# A minibinder against a DUF7448 domain-containing protein

The starting design was a helical minibinder of 94 residues that rested its N-terminal loop, helix 1 and helix 5 against its target, a DUF7448 domain-containing protein.

Target sequence: MRIKEINDYYILFDNGGILTYSHEQDCCENNYADFKAIDDIAKACEFNEFLIFEEVAGSGFRFGNVGKMVFVPCYSEQNGYYSSMIEIIYNGERVTWVECELIEYD

Starting binder sequence: RPSPARRLRIMAPFVDKVLRAVAELDEEFARLVREAEDPEAIVALVRDPRYEALLRAYARREGLSEDKVEHIRARFRHYVRLYEEYQAERRAAQ

Backbone model:
Amino acid sequence: MRIKEINDYYILFDNGGILTYSHEQDCCENNYADFKAIDDIAKACEFNEFLIFEEVAGSGFRFGNVGKMVFVPCYSEQNGYYSSMIEIIYNGERVTWVECELIEYD
Amino acid sequence: RPSPARRLRIMAPFVDKVLRAVAELDEEFARLVREAEDPEAIVALVRDPRYEALLRAYARREGLSEDKVEHIRARFRHYVRLYEEYQAERRAAQ
Repeated sequence: MRIKEINDYYILFDNGGILTYSHEQDCCENNYADFKAIDDIAKACEFNEFLIFEEVAGSGFRFGNVGKMVFVPCYSEQNGYYSSMIEIIYNGERVTWVECELIEYD
Repeated sequence: RPSPARRLRIMAPFVDKVLRAVAELDEEFARLVREAEDPEAIVALVRDPRYEALLRAYARREGLSEDKVEHIRARFRHYVRLYEEYQAERRAAQ
């Protein structure tokens, strides 16, 4: 399968698979995956349908096949008071938790 | 890191949610919030003296702590700062 579309909120595969994230916002933090960071390599990406997902704590996550993994950075924009965690969702199912990279502001 | 434009889009739902909540207290402000379609219009509302008065009234009505109100203010300042970065990038690209 190949990547068909990438936007701020999801990656769509040509077989109809959807990779997204979820975060139940507490108040004033924004936690997200930066899917568009992989735009440059998206056309070269081809995977079998059995994706592996792997947290890179404090940075993001990898997905793909053995020996062919792609990294997606994840961020938490906040004042340092809130959780920096998100769920990664593939086809409506949570496949991993990710501790995001903190972008702290004052 | 993502561009200021992308970060503004990702953060806009939070800012819009708060603006709509405080706008329940003032019909004219609510109209301005509904008409705001871009970051420039949103920033103008954040800088409007009515916003601060409405935020304080909303916080009293909902029993929000001073800490929570300050966290909201900090988030809005961050949004405004991102808007200024976005504008700087646009000028540099001309």

The binder's loop lay over target Y32, Y75 and I103. Along helix 1, binder R6, R7 and R9 formed salt bridges with target D34, E77 and D8, respectively, while binder F14 leaned on target C27 and C28. Helix 5 ran past the same cysteines and met target N79, Y81, Y82 and Y105.

All structures were computed, and each reported effect reflects a prediction of interface quality rather than a measurement. Every candidate carried one substitution and was compared with the working design, the best one up to that point.

## The N-terminal loop and the contacting helices

The first candidate carried M11K, which replaced a helix 1 methionine lying against target E77. Computed binding went down sharply. The variant could not be placed on the target with confidence, so its contacts were unknown. Lysine might have seemed a natural partner for glutamate, but binder R7 already paired with E77, and another positive charge may have been a poor trade for methionine's nonpolar contact.

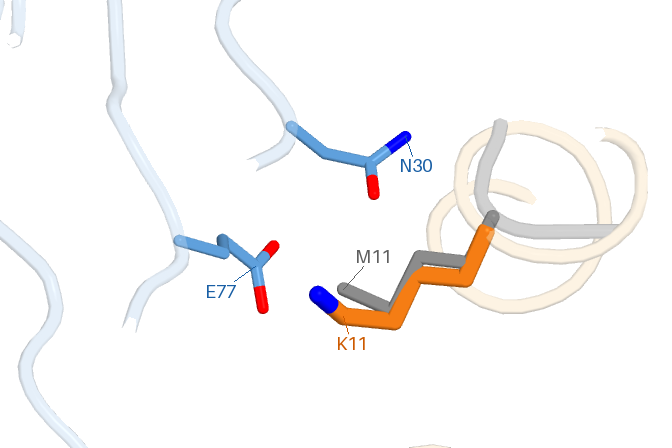
M11K overlaid on the earlier pose near target N30 and E77, with the old side chain in gray, the new one in orange and target residues in blue. In every panel, a dashed line is a polar contact in that particular model; the discussion ignores those that don't recur across predictions.

In the binder's loop, P2D exchanged a proline nestled against target Y32, D34 and Y75 for aspartate. The result was a large predicted loss, and no reliable binding mode emerged. Proline restrains the backbone and sits well on aromatic rings. Aspartate probably gave up both benefits while bringing a negative charge close to D34.

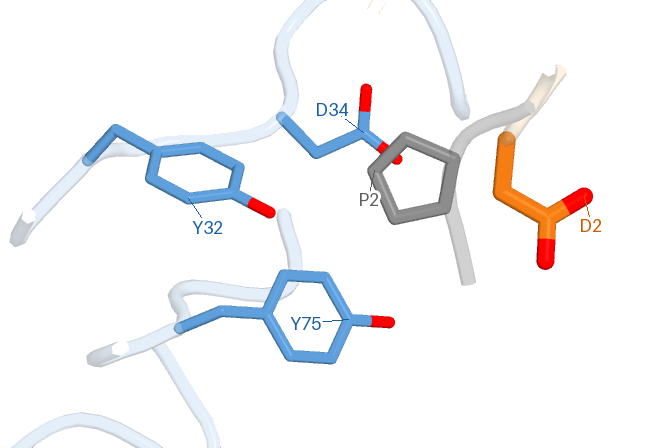
P2D superimposed on the earlier pose, with target Y32, D34 and Y75.

R7M put methionine in place of the helix 1 arginine that formed a salt bridge with target E77. It was predicted to be highly damaging, and the binder's placement became uncertain. Methionine is long and flexible but uncharged, which suggested that reach alone could not stand in for the ion pair.

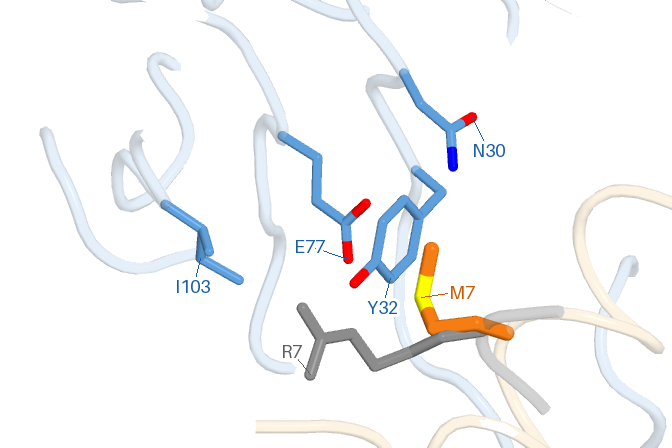
R7M with target N30, Y32, E77 and I103.

On helix 5, A74M lengthened an alanine that only grazed target Y105. This substitution was expected to hurt considerably. Without a trustworthy model of the complex, the cause stayed open, although a larger nonpolar group may have suited the nearby polar target residues N79 and D106 poorly.

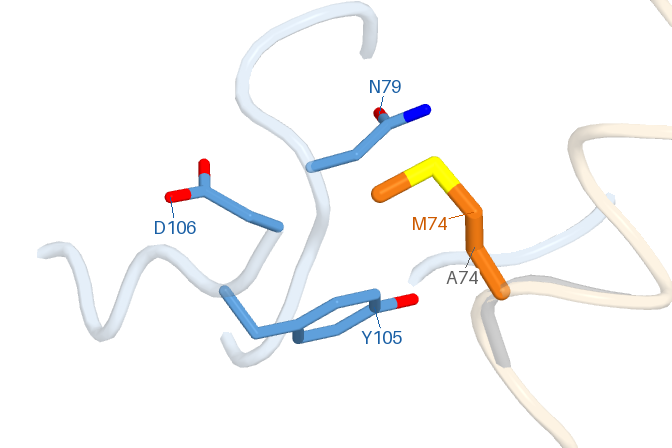
A74M laid onto the earlier pose beside target N79, Y105 and D106.

M11Q offered a neutral amide at the helix 1 position where methionine touched target E77. Computed binding fell steeply, leaving no dependable contacts to inspect. Because glutamine and lysine both fared badly, added charge could not be the whole explanation at this position. The loss of methionine's hydrophobic character, at the interface or within the binder, was a plausible common cause.

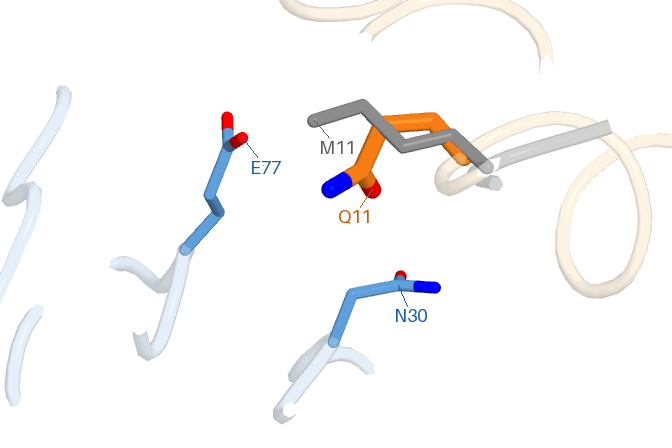
M11Q overlaid on the earlier pose, with target N30 and E77.

The next candidate, P2R, placed arginine where the loop proline met target Y32, D34 and Y75. A large loss was predicted, and the complex was poorly defined. Arginine could in principle have paired with D34, yet neither charge served at position 2. This pointed to proline's compact ring and constrained backbone as the useful features.

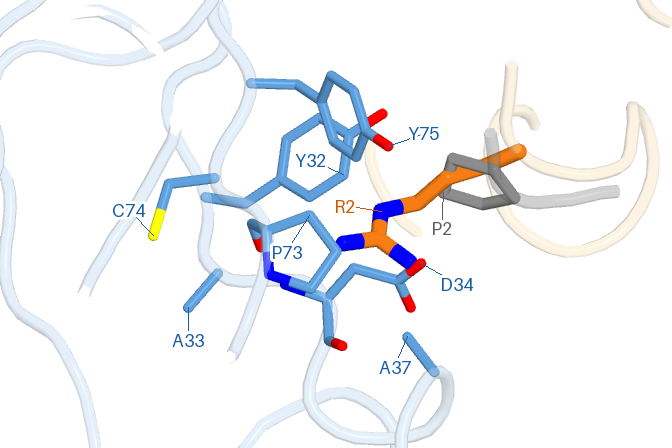
P2R superimposed on the earlier pose among target residues including Y32, D34 and Y75.

R9K kept the positive charge of a helix 1 residue that paired with target D8 and lay near the like charge of target K36. The substitution was expected to hurt, though less severely than the preceding ones. No confident arrangement was found for it. Lysine is shorter than arginine and lacks its flat guanidinium group, so it may have engaged D8 less well.

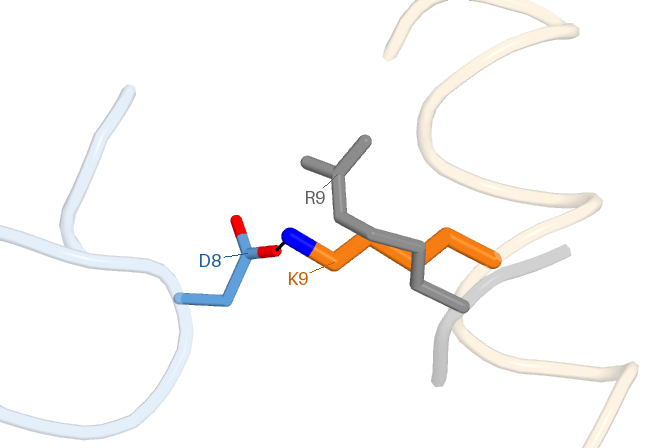
R9K beside target D8.

With R7Y, an aromatic side chain took the place of the helix 1 arginine paired with target E77. Computed binding dropped markedly, and the model did not settle on a credible complex. Tyrosine can donate a hydrogen bond but carries no positive charge. Together with R7M, the result suggested that the salt bridge mattered.

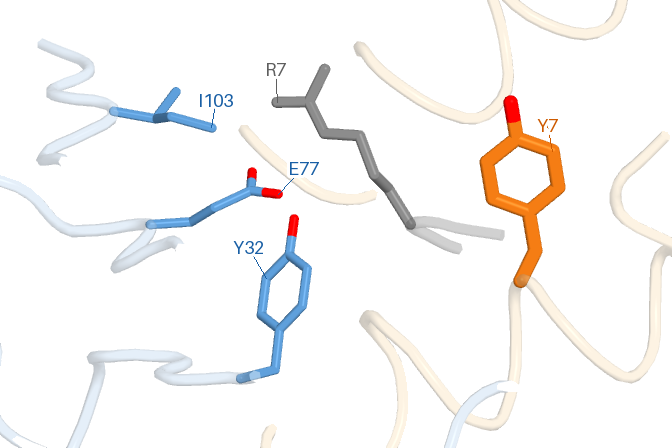
R7Y laid onto the earlier pose, with target Y32, E77 and I103.

## Contacts with the target's tyrosines

Binder H71, on helix 5, sat against target C28, Y81 and Y82 and made hydrogen bonds to N79 and Y82. Replacing it with phenylalanine, H71F, was predicted to be very damaging. The new contacts could not be established. Phenylalanine retains a flat ring but has no ring nitrogens, so the loss of histidine's hydrogen bonds was a likely reason.

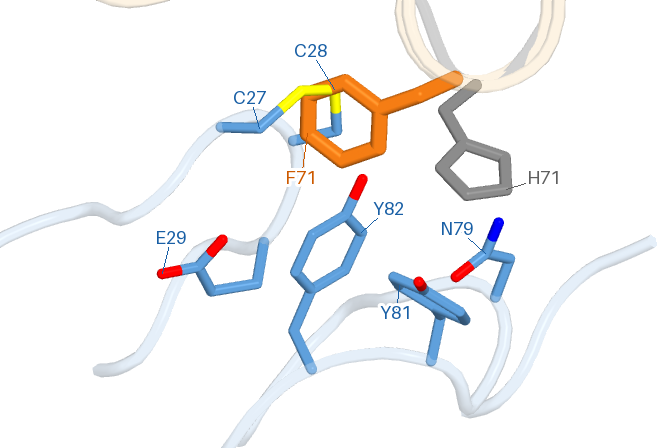
H71F overlaid on the earlier pose near target C28, N79, Y81 and Y82.

A74Y introduced a large ring where the helix 5 alanine lightly brushed target Y105. The predicted loss was substantial. With the binder's position unresolved, nothing supported stacking between the tyrosines, and the rigid ring may simply have been hard to accommodate.

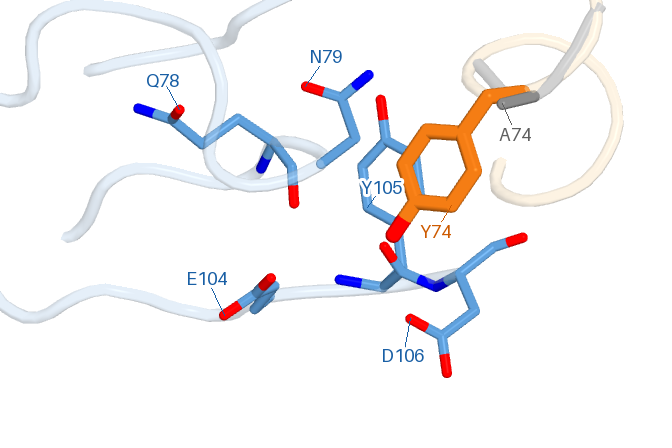
A74Y superimposed on the earlier pose near target Q78, N79, Y105 and D106.

At the binder's N-terminus, R1N shortened an arginine that stretched across target Y75 and I103 and formed a salt bridge with E101. This was expected to hurt badly, and it yielded no reliable complex. Arginine supplies both a hydrocarbon stem for packing and a charged tip, and the short, neutral asparagine probably replaced neither.

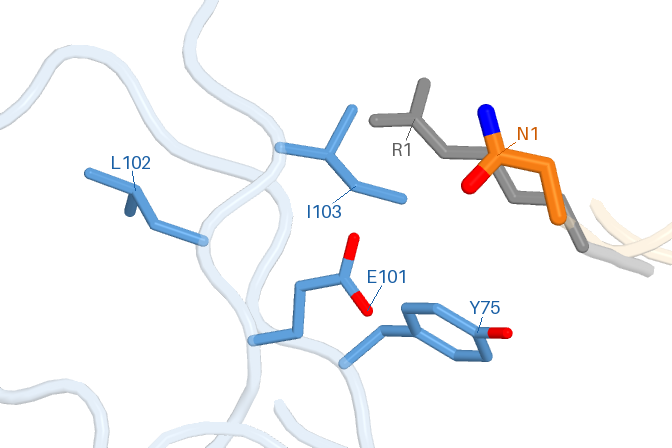
R1N with target Y75, E101, L102 and I103.

H71W enlarged the helix 5 histidine held among target C28, N79, Y81 and Y82. Computed binding went far down, with no well-defined placement. Tryptophan has a hydrogen-bond donor, but it is bulkier than histidine and lacks its acceptor nitrogen. Both aromatic replacements therefore suggested a site fitted to a small polar ring. The starting sequence remained the working design.

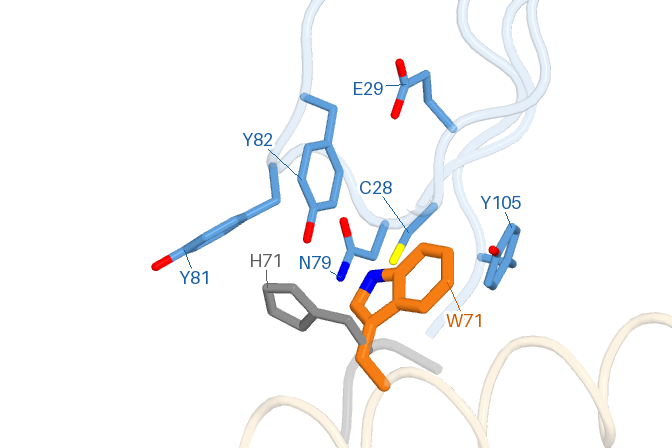
H71W among target residues including C28, N79, Y81 and Y82.

## The surface around target D8, Y32 and E77

I10R changed a helix 1 isoleucine that rested on target Y32 and made a backbone hydrogen bond to target N30. It brought a predicted gain and became part of the working design. The arginine kept contact with Y32, lay against D8 and formed a salt bridge with it, and made hydrogen bonds to target Y21 and the backbone of target D8 and A33. Its stem apparently preserved the packing role of isoleucine while its tip reached additional polar partners.

Other contacts shifted as well. Binder R7 now lay against target E77 and I103, binder R75 gained a hydrogen bond to the backbone of target C28, and binder R9 was no longer close to target K36. These adjustments may also have contributed.

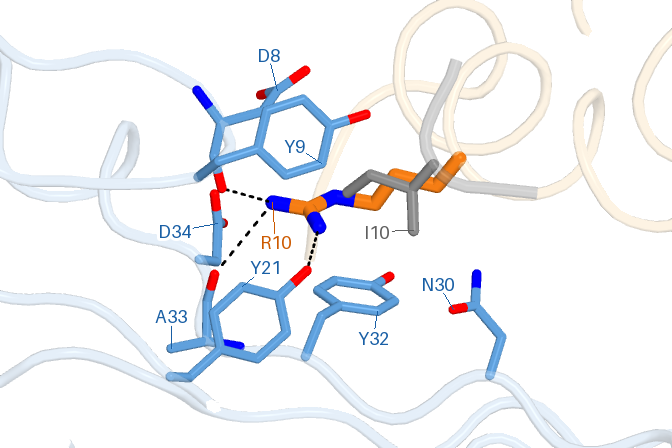
I10R with target residues including D8, Y21, Y32 and A33.

In this new background, H78F replaced a helix 5 histidine that made a hydrogen bond to target E77 and touched target Y105. The substitution was predicted to be strongly damaging. Phenylalanine still contacted both residues, but the hydrogen bond was gone, and binder R7 lost its contact with target I103. A nonpolar ring was probably a poor neighbor for a carboxylate that had previously had a donor there.

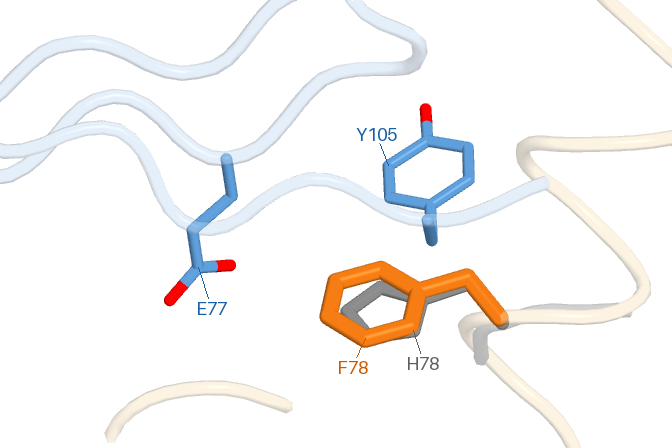
H78F beside target E77 and Y105.

R10G removed the helix 1 side chain that engaged target D8, Y21, Y32 and A33. Relative to the working design, computed binding went down greatly, and the binder could no longer be positioned reliably. Glycine could supply none of the side-chain contacts and may also have loosened the helix. R10 was retained.

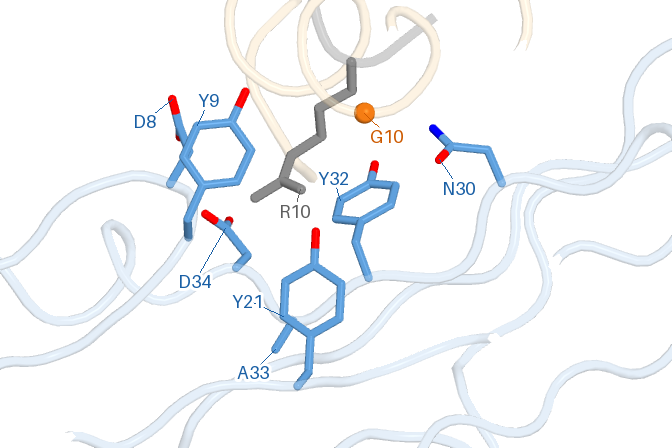
R10G with target residues including D8, Y21, Y32 and A33.

## Helix 5 between target C28 and Y105

A74Q put glutamine at a helix 5 position where, in the working design, alanine rested against target Y105. It was predicted to be advantageous and was carried forward alongside I10R. Glutamine kept the Y105 contact and added a hydrogen bond to target N79. A flexible side chain ending in an amide plausibly matched this polar site better than methionine or tyrosine had. Those two were tested before I10R, however, so the background may also have mattered.

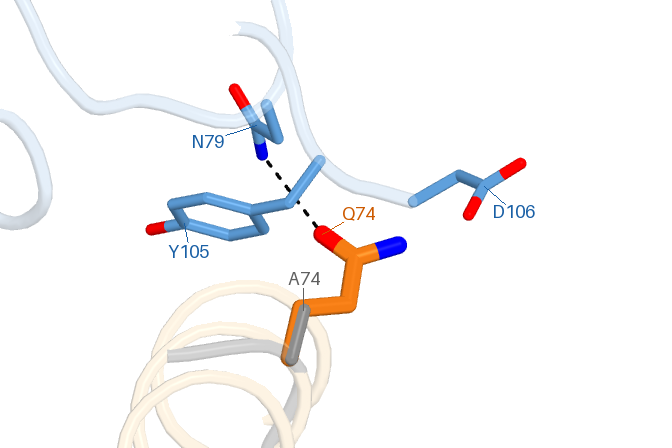
A74Q with target N79, Y105 and D106.

R75F altered the adjacent arginine, which by then lay against target C28 and Y105 and made a hydrogen bond to the backbone of target E29. Computed binding went up, and the substitution was kept. Phenylalanine settled against target C28, E29 and N30, while binder F14 picked up contact with target C27. Closer packing around the cysteine-bearing loop may have outweighed the lost hydrogen bond and Y105 contact. Unlike binder R1, R7 and R9, this arginine had no salt bridge with the target to give up.

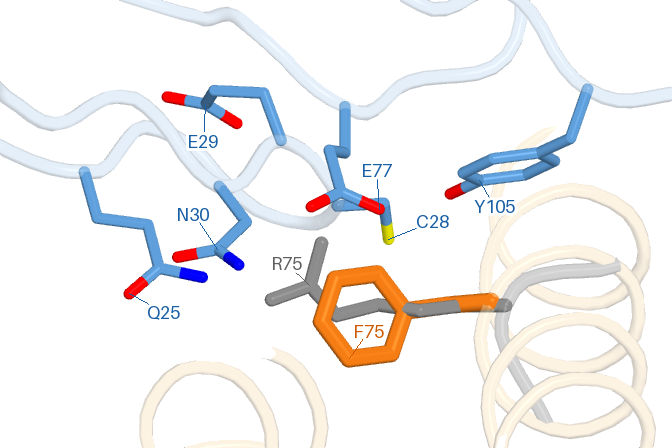
R75F near target C28, E29, N30 and Y105.

## The interface as a whole

The best design combined I10R, A74Q and R75F. It showed a large predicted gain over the start, and its interface was modelled with confidence. That model also contained salt bridges from binder R6 to target D8 and from binder R81 to target D106, neither of which was present initially.

Final binder sequence: RPSPARRLRRMAPFVDKVLRAVAELDEEFARLVREAEDPEAIVALVRDPRYEALLRAYARREGLSEDKVEHIRQFFRHYVRLYEEYQAERRAAQ

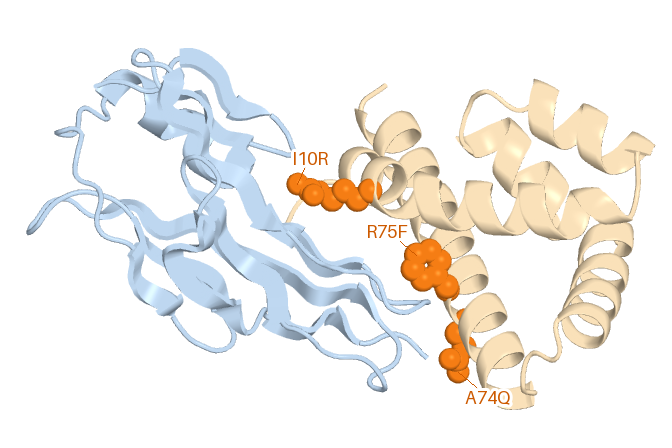
The whole final complex, with the target in pale blue, the binder in pale orange and side chains that differ from the start as orange spheres.

For this target, the predictions favored arginines facing its acidic residues: binder R1 at target E101, R7 at E77, and R9 and R10 at D8, with R10 also reaching Y21 and the target backbone. They favored proline at binder position 2, against target Y32 and Y75, and methionine at position 11. On helix 5, they preferred histidines at 71 and 78 and glutamine at 74, supplying hydrogen bonds in the region of target E77, N79 and Y82, together with phenylalanine at 75 against target C28, E29 and N30. Binder R6, F14, K68 and R81 also made contacts, but their importance was not tested.

The predictions argued against shortening or neutralizing the salt-bridging arginines that were tested, placing either charge at position 2, making position 11 polar, or exchanging the histidines for larger, less polar rings. Methionine and tyrosine at 74 were also disfavored, at least in the starting background. Overall, computed binding favored side chains that kept packing against the target while reaching further polar partners, and it favored a new aromatic ring only at position 75, beside the target's cysteine-bearing loop.